Biochemist: The target is the endonuclease domain of Para-Rep C2, a CRESS-DNA virus Rep protein from Milk vetch dwarf C2 alphasatellite.

Target sequence: MASKRWCFTLNYKTALERETFISLFSRDELNYFVCGDEIAPTTGQKHLQGYVSMKKLIRLGGLKKKFGSIAHWEIAKGDDFQNRDYCTKETLIAEIGAP

Starting minibinder, 72 residues: MRIPTPDEALESMSPEAAEAAFRELLGEPDPDAAELGRLLRRGPRSPEGRERFVRVFRRLAMKVLARYRAAQ

This is the structural model for those sequences.
């Protein structure tokens, strides 16, 4: 259950929450990062949809130590391009690196 | 107020501004905010120094995040 590549979602209420979570990511530790901002059509819930390719293998517990326990994480499927397309289907609000 | 990334903070924030900003966001003095100011004043001199800066910055950001979510 270790991977370099992870998808995440984060429900949030305020711009401060959104920007603070994004500020946790450093280009020193990753090969690629992309994040879109989405609104659930049924509930109006704002959420981040993101993808990260870490330089080193990491387990879910390691992700929680680095990024807190507030996001939902899944091991990514597809390549960097496919994940970028998925994460940016509504908006692109942050990107580090290139696919 | 937008929180910069650690990379942006290294490039553009004064030590005093960074310490004061996190103290205000947390609502109290914090040893990590003081340490962040010291790290910015020295500047990163090595990959290890940069790693330490990112680690301290991340701890502060997670405290801010936890405080704001708890207030909801």
């Amino acid at each position: 259950m270790a991977s370099k590549r992870w998808c995440f979602t984060l429900n949030y209420k305020t711009a401060l929450e959104r920007e603070t979570f994004i500020s946790l990511f450093s280009r020193d530790e990753l090969n690629y990062f992309v994040c879109g901002d989405e609104i659930a059509p049924t509930t109006g819930q704002k959420h981040l949809q993101g993808y990260v390719s870490m330089k080193k293998l990491i387990r879910l517990g390691g992700l929680k130590k680095k990024f807190g326990s507030i996001a939902h994480w899944e091991i990514a499927k597809g390549d960097d391009f496919q994940n970028r397309d998925y994460c940016t289907k509504e908006t692109l609000i942050a990107e580090i690196g290139a696919p | 107020m937008r929180i910069p990334t650690p990379d942006e903070a290294l490039e553009s924030m004064s030590p005093e501004a960074a310490e004061a900003a996190f103290r205000e966001l947390l609502g109290e003095p914090d040893p990590d905010a003081a340490e962040l100011g010291r790290l910015l004043r020295r500047g990163p001199r090595s990959p290890e120094g940069r790693e330490r800066f990112v680690r301290v910055f991340r701890r502060l950001a997670m405290k801010v995040l936890a405080r704001y979510r708890a207030a909801q």

What is the site like?

Structural biologist: It combines nonpolar target residues, including L16, L24, F67 and I70, with charged ones such as K13, E17, R27, D28 and E29. The binder meets it mainly through helix 4 and its N-terminal region. The structures and binding effects here are plausible, but all are computed rather than measured.

Biochemist: Trial 1 changes the binder's D to E at position 7, M to E at position 62, L to E at position 65 and Y to E at position 68. What happens?

Structural biologist: A large predicted loss, so the starting design remains the parent, our running best. Originally, D7 in helix 1 pairs with target R27, while M62, L65 and Y68 in helix 4 cover nonpolar surface. The variant has no reliable placement. Burying charges may be costly, but no single change can be blamed.

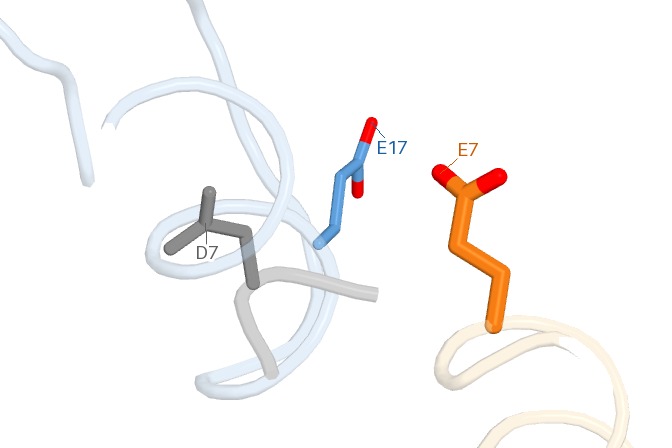
D to E at position 7 with target E17, the old binder overlaid on the new pose (old side chain gray, new orange, target blue). Only one of the repeated predictions is pictured each time, with dashes for its possible hydrogen bonds; the text follows the consensus of the predictions, so the two can differ.

Biochemist: Trial 2 takes Y to E at position 68 alone.

Structural biologist: Predicted binding is much stronger, and this becomes the parent. The tyrosine rests against target L16. Glutamate keeps that contact, reaches E17 and hydrogen bonds to T14, suggesting that its stem suits the leucine while its tip finds a polar partner. Binder L25 and V64 also gain contact with L16.

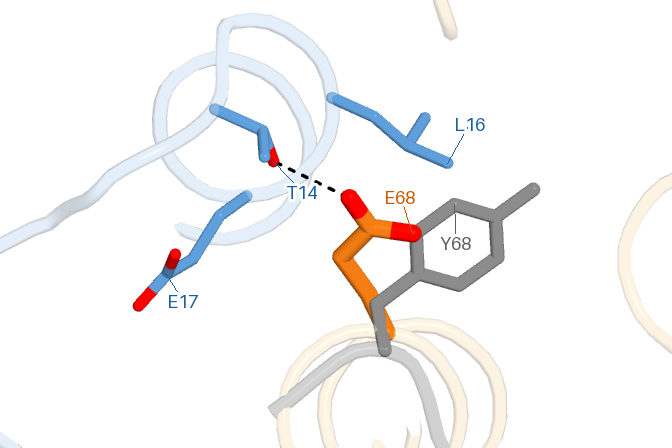
Y to E at position 68, with target T14, L16 and E17.

Biochemist: What about trial 3, G to A at position 37?

Structural biologist: Predicted binding is essentially unchanged, and the parent stays. This position lies in helix 3, where neither residue touches the target consistently.

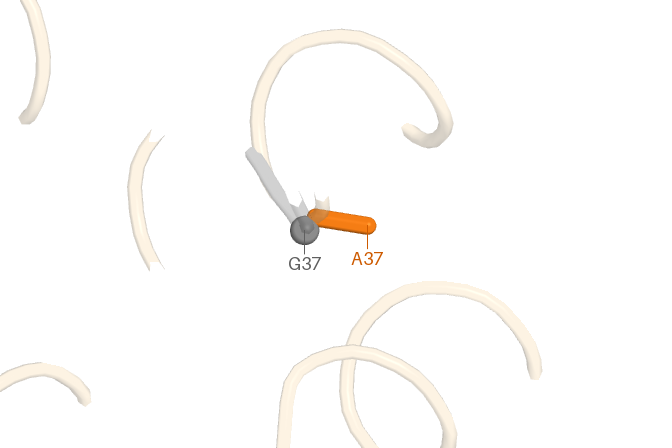
G to A at position 37, with no target residue near enough to show.

Biochemist: Trial 4 is P to A at position 6.

Structural biologist: No clear effect on affinity is expected, so it is not kept. In helix 1, proline leans on target S26. Alanine, which has the backbone NH that proline lacks, forms a backbone hydrogen bond with target S23. Binder D7 gains a bond to S26, but Q72 loses its bond to target E17, so the effects may cancel.

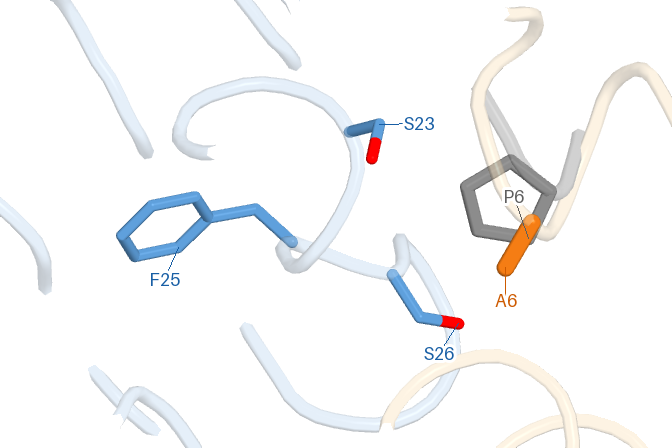
P to A at position 6, with target S23, F25 and S26.

Biochemist: Trial 5 combines D to E at position 7, V to L at position 54, L to F at position 65 and Q to R at position 72.

Structural biologist: That is expected to reduce affinity greatly, and the parent stands. The binder sits differently, with positions 7 and 54 leaving target R27 and S26. F65 still finds nonpolar surface, but R72 brings positive charge near target K13. Their separate effects are unresolved.

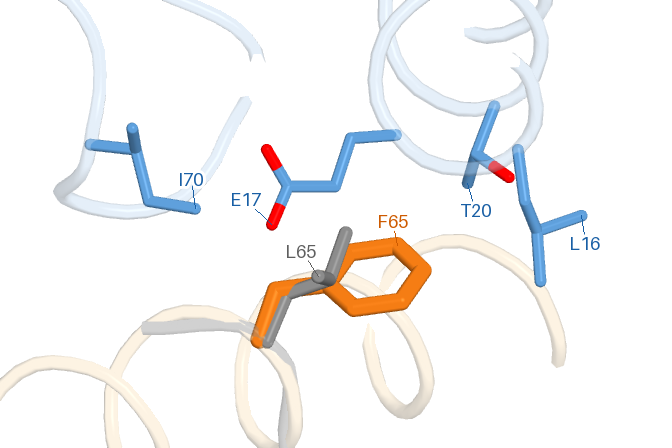
L to F at position 65 with target L16, E17, T20 and I70, the old binder overlaid on the new pose.

Biochemist: And trial 6, Q to K at position 72?

Structural biologist: Predicted binding is weaker, so glutamine stays. At the binder's C terminus, it touches target K13 and hydrogen bonds to E17. Lysine touches K13 and T14 but lacks that bond. Since the bond also disappears in trial 4 without a net penalty, positive charge beside K13 may contribute.

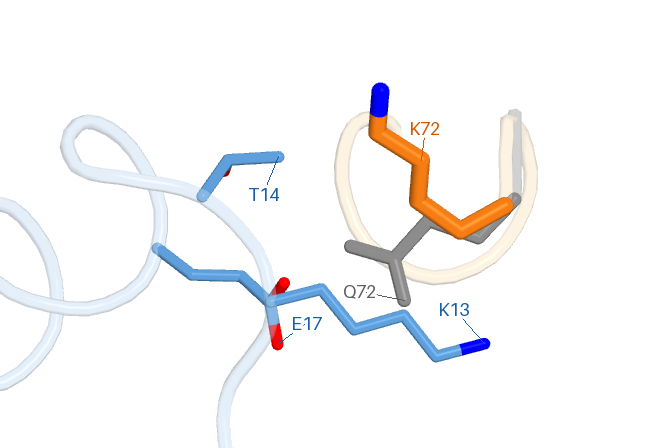
Q to K at position 72, with target K13, T14 and E17.

Biochemist: Trial 7 makes V to L at position 54, F to Q at position 57, E to I at position 68 and Q to Y at position 72.

Structural biologist: The predicted loss is large, and nothing carries forward. I68 still touches target L16 and E17 but cannot hydrogen bond to T14, one possible cause. Q57 gives up a glancing contact with target S23, whereas L54 adds target D28 and Y72 preserves the bond to E17.

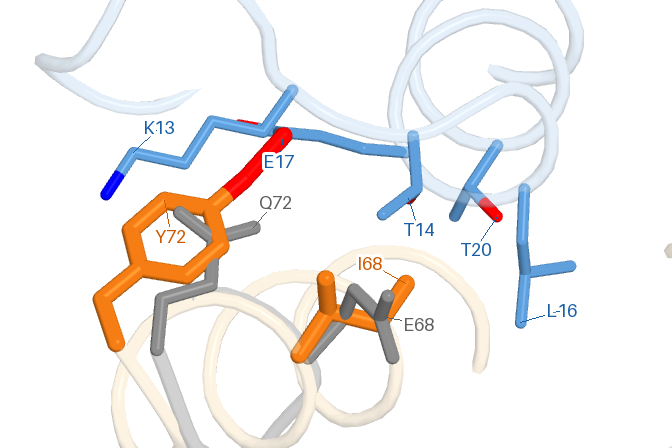
E to I at position 68 and Q to Y at position 72, with target K13, T14, L16 and E17.

Biochemist: Trial 8 pairs E to S at position 8 with V to L at position 54.

Structural biologist: A predicted gain, making this the parent. In helix 4, valine touches target S26, and the longer leucine also reaches E29. That may help, though position 8 could contribute indirectly despite having no lasting target contact before or after.

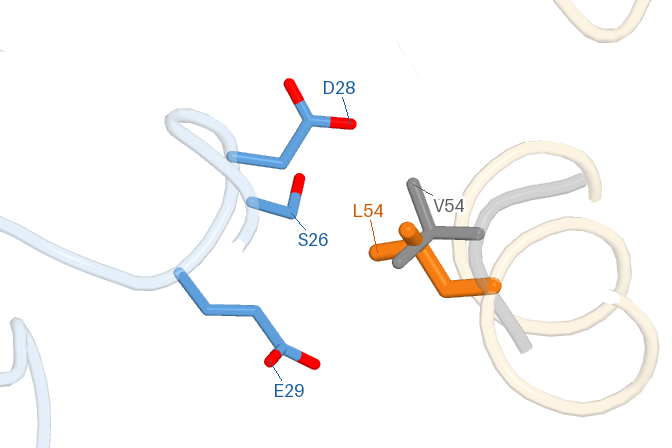
V to L at position 54, with target S26, D28 and E29.

Biochemist: Trial 9 brings P to A at position 6, E to Q at position 24, G to A at position 37 and A to E at position 66.

Structural biologist: Together they are expected to enhance affinity, and all enter the parent. Position 6 goes from touching target S23 to sharing a backbone hydrogen bond with it. Binder T5 now meets S23, and D7 bonds to target S26. The other changed positions make no steady contact. Both alanine changes are neutral alone on an earlier parent, so the contacts do not fully explain the result.

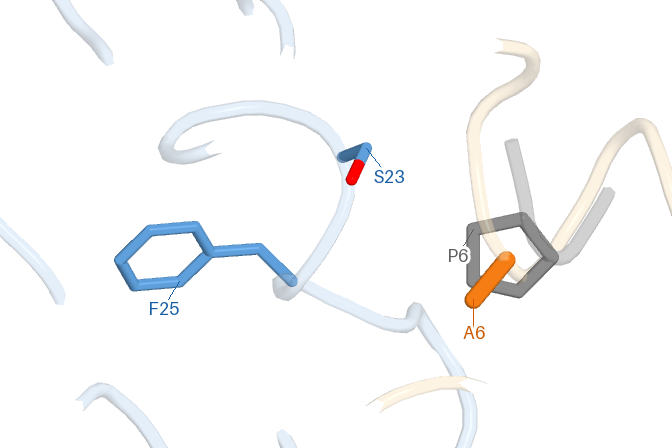
P to A at position 6, with target S23 and F25.

Biochemist: How does trial 10 fare, with F to E at position 57 and M to V at position 62?

Structural biologist: Predicted binding is far weaker, so the parent holds. Methionine spans target L24, F67 and G68, while the shorter valine reaches only L24. E57 merely grazes target S23, where phenylalanine sits against it, and binder A6 loses its backbone bond. Poorer packing at either position could be responsible.

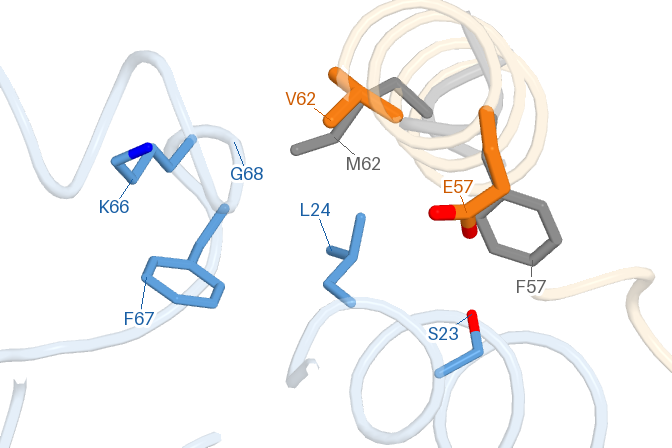
M to V at position 62 and F to E at position 57, with target S23, L24, F67 and G68.

Biochemist: Trial 11 is A to I at position 6.

Structural biologist: Expected affinity is about level, and alanine stays. Isoleucine keeps the backbone bond to target S23 and adds contact with L24 and S26, while binder L54 loses S26. The backbone may matter more here than side-chain size.

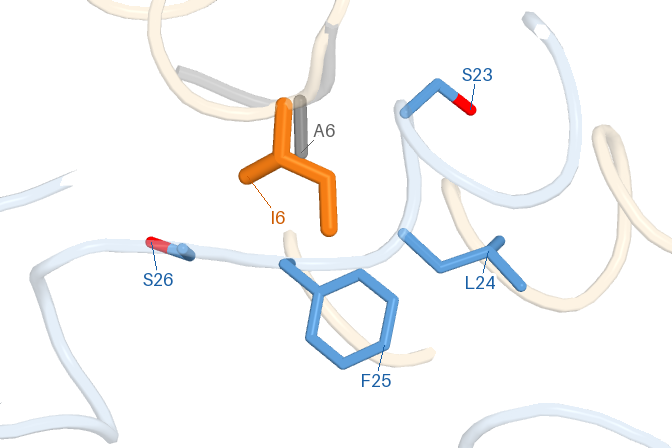
A to I at position 6, with target S23, L24, F25 and S26.

Biochemist: Trial 12 has I to L at position 3, L to F at position 25, M to L at position 62 and L to I at position 65.

Structural biologist: Predicted binding barely moves, and the parent is retained. L3 in the N-terminal loop keeps target T20, and F25 in helix 2 keeps L16. L62 holds target F67 and G68 but loses L24, while I65 trades target E17 for F21. These nonpolar replacements seem tolerable as a set.

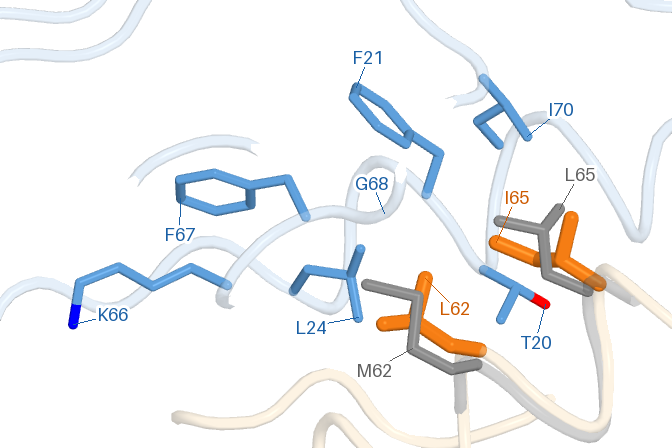
M to L at position 62 and L to I at position 65, with target T20, F21, F67, G68 and I70.

Biochemist: Trial 13 makes D to E at position 7, E to R at position 11, F to W at position 57 and Q to A at position 72.

Structural biologist: Affinity is expected to fall sharply, so these are dropped. E7 keeps the salt bridge to target R27 but loses the hydrogen bonds to S26 and the R27 backbone. R11 forfeits glutamate's own bridge to R27, and A72 cannot bond to target E17. W57 gains hydrogen bonds to target S23 as binder A6 loses its own. The disrupted polar network probably outweighs the additions.

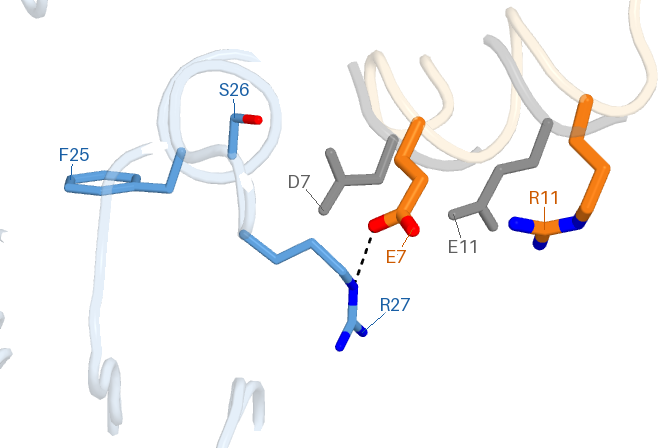
D to E at position 7 and E to R at position 11, with target F25, S26 and R27.

Biochemist: Trial 14 combines D to E at position 7, F to Y at position 57, M to E at position 62 and L to W at position 65.

Structural biologist: A large predicted loss leaves the parent in place. The old residues engage target R27, S23, L24 and I70, respectively, but no dependable bound structure emerges for the variant. Charge at 62 or bulk at 65 might disturb the nonpolar patch, though there are no new contacts to confirm this.

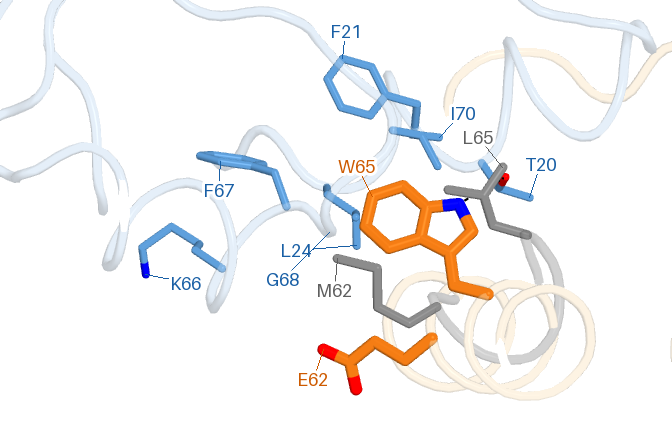
L to W at position 65 and M to E at position 62, with target T20, F21, L24, F67 and I70.

Biochemist: Which design is best overall?

Structural biologist: The parent from trial 9, which also carries the changes from trials 2 and 8. Its predicted binding is much stronger than the starting design's, and its interface is modelled with confidence.

Final sequence: MRIPTADSALESMSPEAAEAAFRQLLGEPDPDAAELARLLRRGPRSPEGRERFLRVFRRLAMKVLERERAAQ

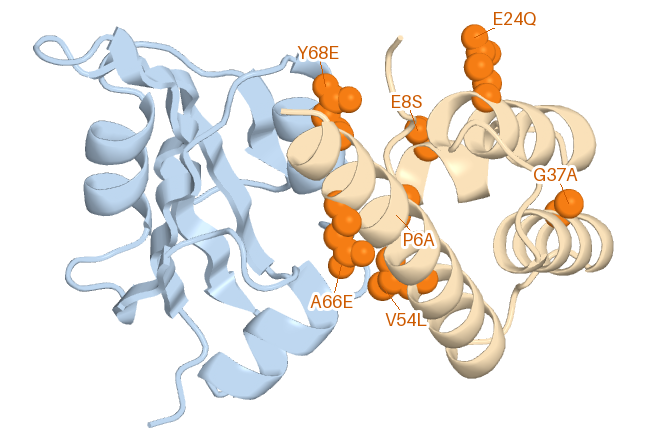
The final complex, with the target pale blue, the binder pale orange and side chains that differ from the start as orange spheres.

Biochemist: So what does this target want from a binder?

Structural biologist: The predictions favor nonpolar side chains at binder positions 62 and 65, covering target L24, F67 and I70, supported by binder L54 and F57. Around them, they favor polar partners. The clearest is binder E68, bonding to target T14, with Q72 nearby bonding to target E17. At the other end, binder D7 and E11 pair with target R27, and the backbone at position 6 meets S23.

They disfavor lysine at binder position 72. Glutamate at 7, 57, 62 or 65, arginine at 11, valine at 62 and aromatics at 65 also look risky, although that evidence comes only from combined changes.